User: The target is the UPF0342 protein LGAS_1451 from Lactobacillus gasseri: MVNIYDNANQMAKDLQETEQFKDLKKSLENLKNKPESLDLYQRMDKLQQQILAAQNSGQPLSDDVKKEYQKINEEVRNNDELKDMITKEQALFQMINDVQQAMTKPIGDLYDDLKAK

The starting minibinder is: SSEARKALYEALKKEAKRLKPFLSDEESKIFARYVMMSFLIPSPDLDEEEVDINLEYIMEIIKILQDR

Backbone model:
């Protein structure tokens, strides 16, 4: 008997064995072990919080925020750990998007035969 | 270039809309950070106008991720 919840649990286990997941995990470990890369990551996190706060309050972004964004841009271009992390995140999110599309496609297919001629 | 930047924005916006229903609050923050960084990598030295354009695109996508 097919149990969709057993398959979902197995999929979660399989996800952790994908190259995309393992690559991201390794990139995060490498990043944490380098103080300059961890610092840059944390500055990006703080900048994100500042952008979110400005958006929620309807305030324009300050010149200090824009200058920090520009500085972070320069530092990320020269930081292999951050660039590696971004690349691995891109691959992971693409895989998640593909899985989501594959999972829900059969629902749409159910209605194909009901379309007006 | 301006065309490449807009193409990236449109692709990330589409991805955000598709993924948002499946992302927890924490995962949405991770995706938003990924969006912010995606505009950093392809651009050599950003001038003030390019900073403004990138940040406008980033804010638009973050808004989508926060919309309930």

How does it sit?

Reply: Its first helix lies against target Phe93 through Met103, its second spans target Met44, Ile86 and Phe93, and its third covers target Tyr69. All structures and effects on binding here are computed, not measured.

Each step changes the template, the best binder so far, and is carried forward only if it ranks better. Contact partners are always target residues.

User: What does p.Arg33Lys + p.Tyr34Phe do? Arg33 touches Tyr41, Met44, Asp45 and Gln48; Tyr34 touches Ile86, Glu89, Gln90 and Phe93.

Reply: Predicted affinity holds steady. Lysine keeps the Asp45 salt bridge and phenylalanine the ring contacts, so the hydroxyl seems dispensable.

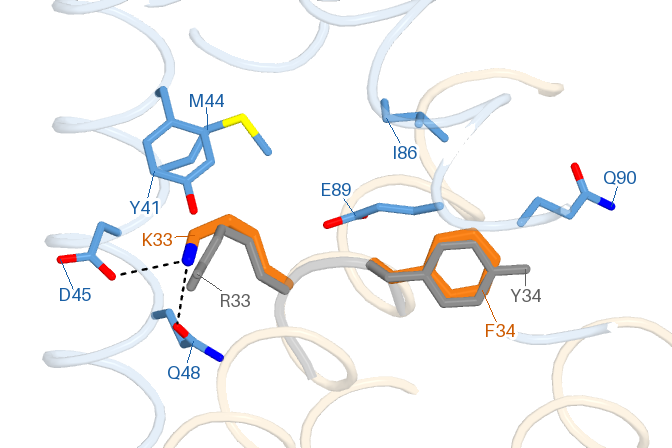
p.Arg33Lys + p.Tyr34Phe near target Asp45 and Ile86, with old side chains gray, new ones orange and target residues blue. Throughout, dashed lines are the polar contacts of just the one model drawn; some don't hold up in repeat predictions, and the text doesn't count them.

User: And p.Phe39Leu + p.Met59Gln? Phe39 grazes Tyr69; Met59 rests against Gln55 and Leu61.

Reply: This ranks better and becomes the template. Leu39 stays peripheral, while Gln59 retains Leu61 and a backbone hydrogen bond to Gln55. These contacts don't explain the gain.

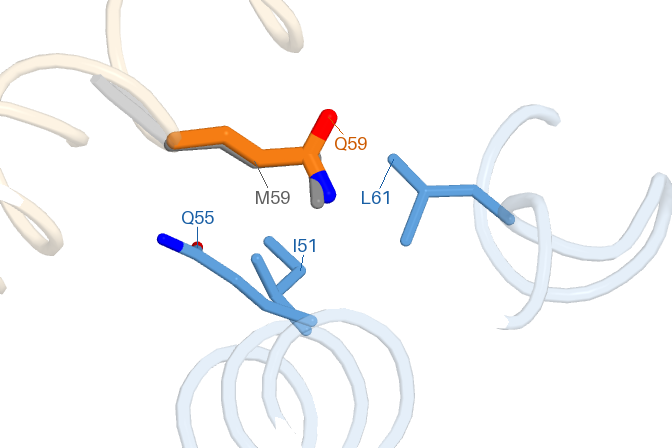
p.Met59Gln beside target Gln55 and Leu61.

User: What about p.Val51Tyr + p.Leu55Val? Both old residues touch Lys66 and Tyr69.

Reply: Predicted affinity falls sharply. Tyr51 hydrogen-bonds to Lys66's backbone and Val55 only brushes Leu61. Neither covers Tyr69, a likely cause.

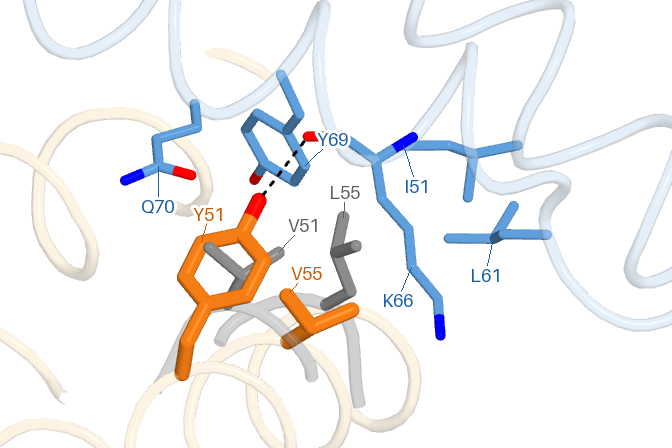
p.Val51Tyr + p.Leu55Val around target Leu61, Lys66 and Tyr69.

User: Binder Ile62 leans on Gln55. How does p.Ile62Asn fare?

Reply: It is predicted to bind more tightly and becomes the template. Asn62 touches Leu52 and hydrogen-bonds to Gln48 and Gln55, whose amides probably suit a polar partner.

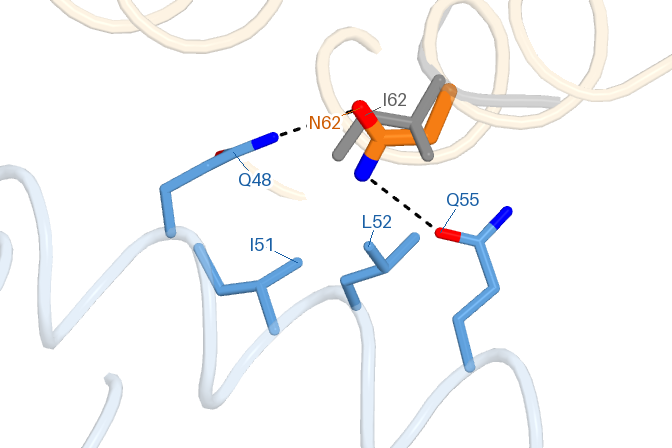
p.Ile62Asn among target Gln48, Leu52 and Gln55.

User: And p.Ile41Ala + p.Gln66Arg? Ile41 contacts Lys83 and Ile86; Gln66 skims Leu52 and Asn56.

Reply: It ranks about the same. Ala41 gives up that packing and Arg66 hydrogen-bonds to Asn56; the effects may be small or may cancel.

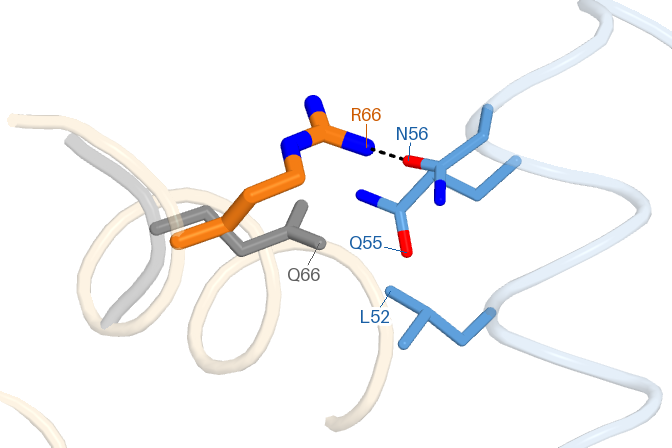
p.Gln66Arg beside target Asn56.

User: What of p.Phe22Leu + p.Tyr34Trp? Phe22 meets Gln100 and Met103; Tyr34 lies between Ile86 and Phe93.

Reply: That is a poorer predicted binder. Leu22 loses Met103, while Trp34 keeps its neighbors and hydrogen-bonds to Ile86's backbone. Lost packing or tryptophan's bulk could be responsible.

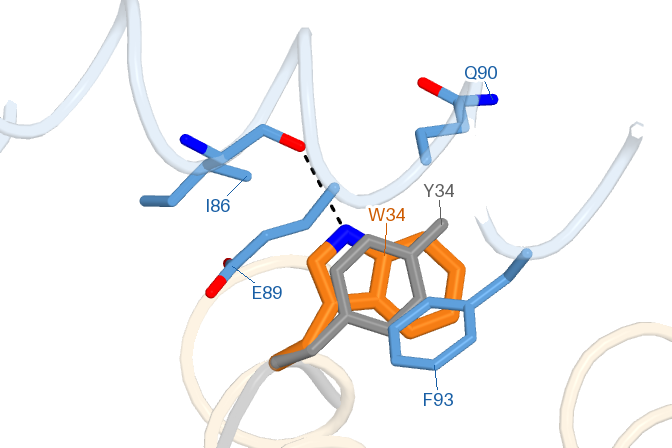
p.Tyr34Trp against target Ile86 and Phe93.

User: Binder Arg33 now touches Tyr41 and Met44 and pairs with Glu89. What does p.Arg33Phe do?

Reply: The ranking hardly moves. Phe33 keeps Tyr41 and Met44 without the salt bridge, suggesting that positive charge is optional here.

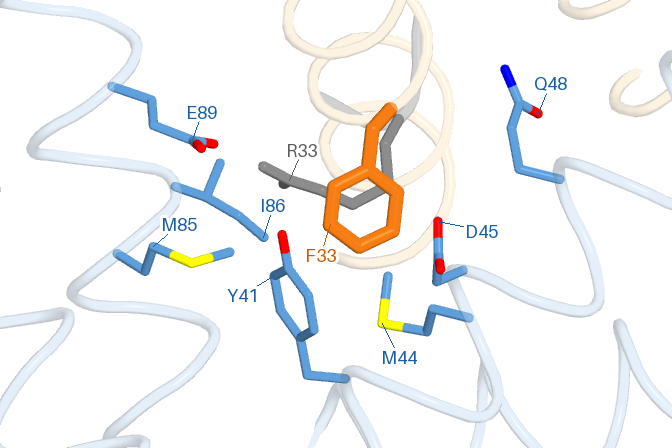
p.Arg33Phe near target Tyr41, Met44 and Glu89.

User: And p.Val51Gln, where valine contacts Lys66, Tyr69 and Gln70?

Reply: Predicted affinity stays level. Gln51 hydrogen-bonds to Lys66's backbone and, unlike the earlier tyrosine, still touches Tyr69, which may be enough.

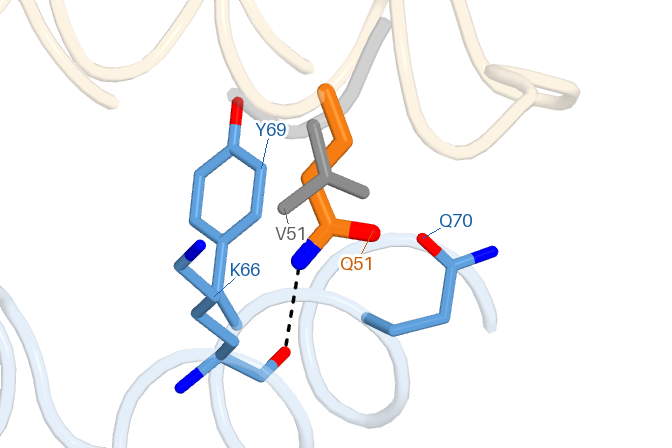
p.Val51Gln beside target Lys66 and Tyr69.

User: How about p.Met37Val + p.Ser43Tyr? Met37 nestles among Met44, Val76, Leu82 and Ile86; Ser43's backbone hydrogen-bonds to Asn73.

Reply: Neither gain nor loss is predicted. Tyr43 only grazes Asn73, and Val37 retains Met44 and Ile86, apparently sufficient packing.

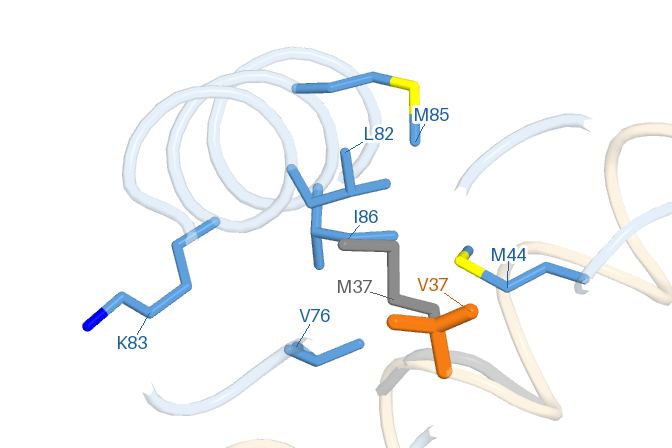
p.Met37Val among target Met44, Leu82 and Ile86.

User: And p.Arg18Asn + p.Met37Lys? Arg18 touches Asn97, and Met37 has those same nonpolar neighbors.

Reply: It ranks alongside the template. Asn18 makes only glancing contacts. Lys37 lies along Met44, Met85 and Ile86 and forms a salt bridge with Glu89, which plausibly accommodates its charge.

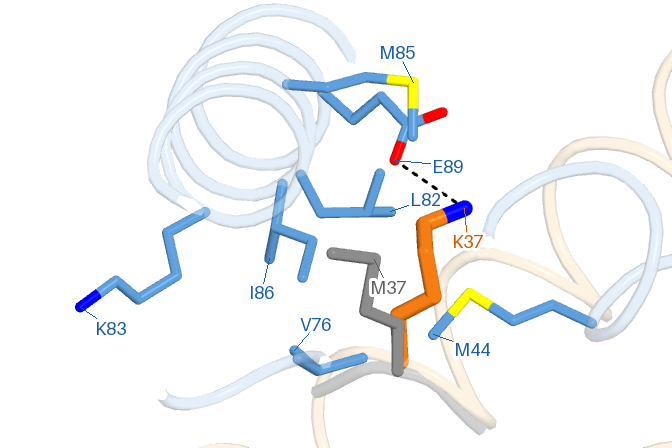
p.Met37Lys near target Met44, Ile86 and Glu89.

User: What about p.Leu19Gln + p.Leu40Thr? Leu19 touches Phe93, Ile96 and Asn97; Leu40 touches Tyr69 and Asn73.

Reply: The predicted loss is large. The binder cannot be placed reliably, so its new contacts are unknown. Either leucine, or both, may be a hydrophobic anchor.

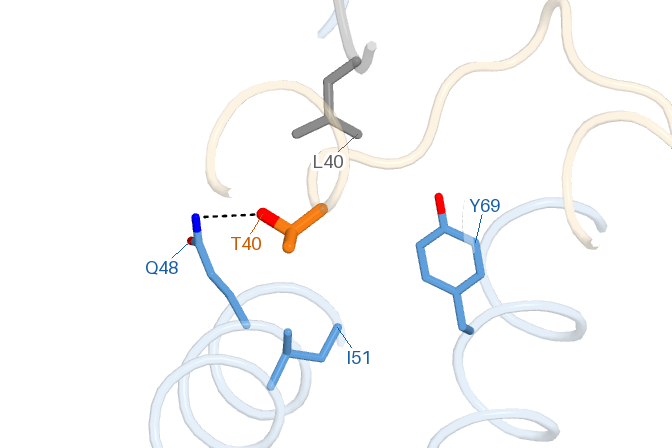
p.Leu40Thr with target Gln48, Ile51 and Tyr69, the old binder overlaid on the new pose.

User: And p.Tyr34Phe + p.Asn54Gln? Tyr34 contacts Ile86, Glu89, Gln90 and Phe93; Asn54 hydrogen-bonds to Tyr69.

Reply: Predicted affinity rises slightly, making this the template. Both positions keep their contacts, while binder Leu40 gains a backbone hydrogen bond to Asn73 and binder Ile41 reaches Val76. The fit may be subtly closer, but neither change can be credited alone.

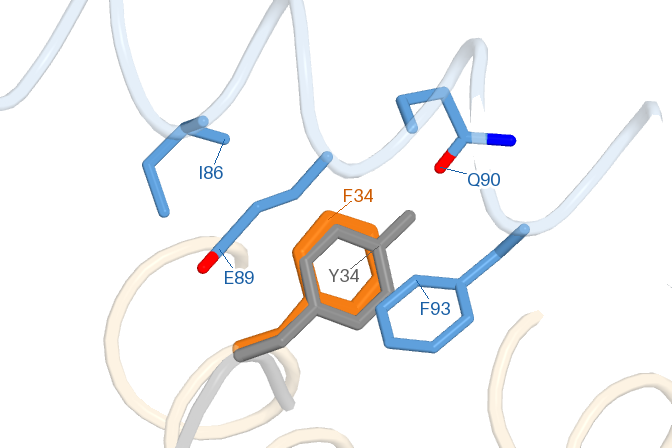
p.Tyr34Phe against target Ile86 and Phe93.

User: How does p.Phe34Gln + p.Ser43Leu fare? Phe34 occupies that same patch; Ser43 now skims Asn73 and Arg77.

Reply: It ranks far worse. Gln34 hydrogen-bonds to Glu89's backbone but leaves Ile86, and Leu43's backbone bonds to Asn73. Losing the ring is a likely cause, though not isolated.

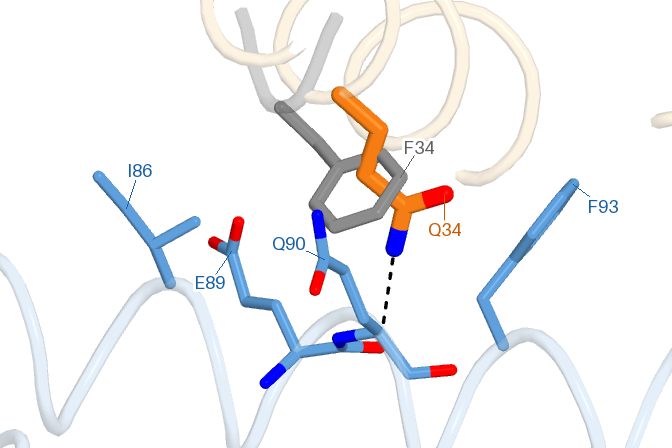
p.Phe34Gln near target Ile86, Glu89 and Phe93.

User: And p.Lys14Ser + p.Met37Lys? Lys14 has no consistent partner; Met37 touches Met44, Leu82 and Ile86.

Reply: Predicted binding is essentially unchanged. Ser14 also lacks a partner, and Lys37 again pairs with Glu89, perhaps offsetting the lost Leu82 contact.

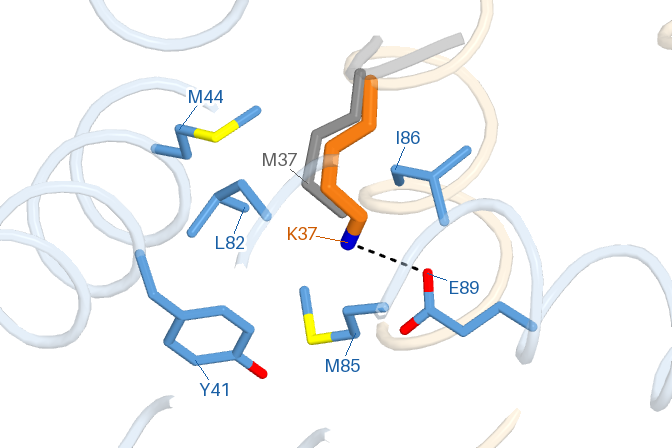
p.Met37Lys with target Met44, Leu82 and Glu89.

User: What of p.Phe31Ile + p.Arg33Asp? Phe31 rests on Phe93, and Arg33 on Tyr41.

Reply: It is predicted to bind much more weakly. Ile31 still touches Phe93, but Asp33 sits close to target Asp45. Charge repulsion is plausible, though the missing ring may contribute.

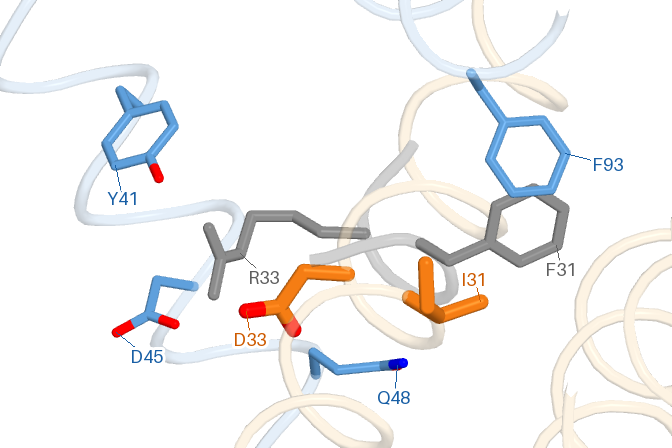
p.Phe31Ile + p.Arg33Asp near target Phe93, Tyr41 and Asp45.

User: And p.Met36Ser + p.Asp47Asn? Met36 contacts Met44, Leu47, Gln48 and Tyr69; Asp47 brushes Gln70.

Reply: The ranking is much the same. Asn47 stays marginal, and Ser36 hydrogen-bonds to Gln48, possibly compensating for the lost packing.

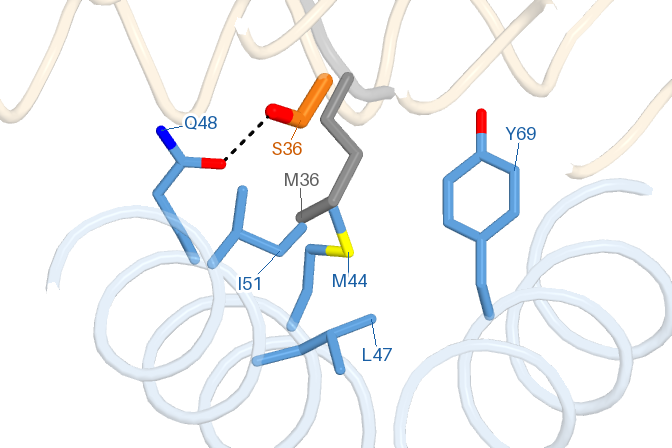
p.Met36Ser among target Met44, Gln48 and Tyr69.

User: Binder Ile41 touches Val76, Lys83 and Ile86. What does p.Ile41Ala do alone?

Reply: Predicted affinity barely shifts. Alanine hardly reaches the target, so this packing appears expendable.

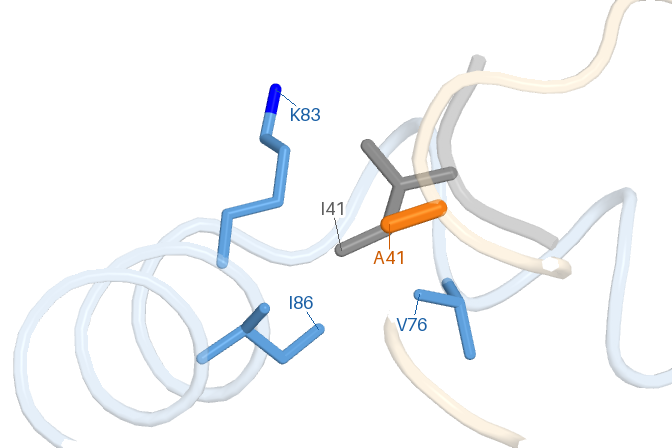
p.Ile41Ala beside target Val76, Lys83 and Ile86.

User: And p.Ile41Gln + p.Leu55Phe? Ile41 sits as before; Leu55 meets Ile51, Leu61, Lys66 and Tyr69.

Reply: This ranks worse. Gln41 makes little contact, while Phe55 keeps leucine's neighbors. With alanine tolerated at binder position 41, a poorly fitting ring is a reasonable suspect, but glutamine could also cost something.

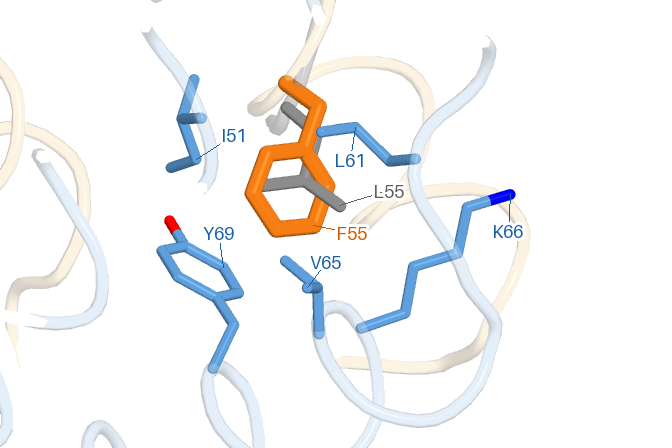
p.Leu55Phe among target Ile51, Leu61 and Tyr69.

User: How about p.Leu40Pro + p.Asp45Asn? Leu40 contacts Tyr69 and Asn73; binder Asp45 pairs with Arg77, close to Glu74.

Reply: Predicted affinity drops steeply, and no dependable pose emerges. Proline probably disrupts the second helix, although removing the salt bridge may matter too.

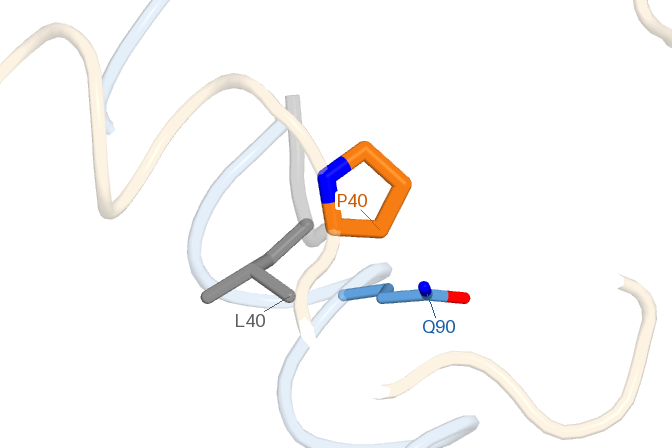
p.Leu40Pro with target Gln90, the old binder overlaid on the new pose.

User: Which design ranks best overall?

Reply: The one carrying p.Tyr34Phe + p.Phe39Leu + p.Asn54Gln + p.Met59Gln + p.Ile62Asn. It ranks far better than the start, with a confidently predicted interface: SSEARKALYEALKKEAKRLKPFLSDEESKIFARFVMMSLLIPSPDLDEEEVDIQLEYIQEINKILQDR

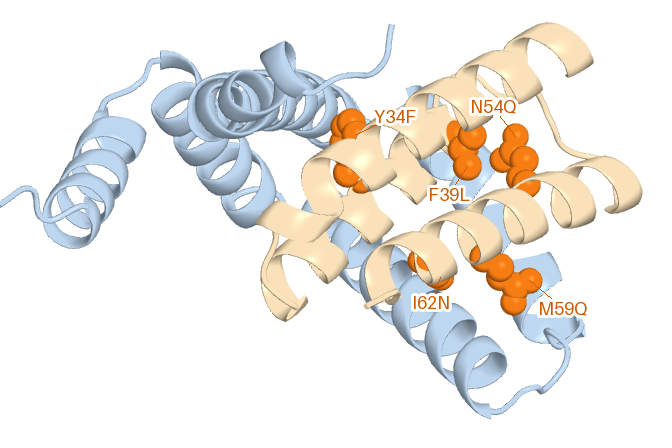
The final complex, with the target pale blue, the binder pale orange and side chains that differ from the start as orange spheres.

User: What does this target want from a binder?

Reply: The predictions favor asparagine at binder position 62, facing target Gln48 and Gln55, the only gain traced to a single change. Paired changes suggest that the interface rests on phenylalanine or tyrosine at binder position 34 and leucine at 19, both against target Phe93, and on leucines at binder positions 40 and 55 around target Tyr69. Glutamines at binder positions 54 and 59 accompany predicted gains.

Binder positions 33, 36, 37, 41 and 51 each tolerate some substitution. The predictions argue against an acid at 33 beside target Asp45, glutamine or tryptophan at 34, resizing 55, and polar residues or proline in place of the leucines at 19 and 40, though each warning comes from paired changes.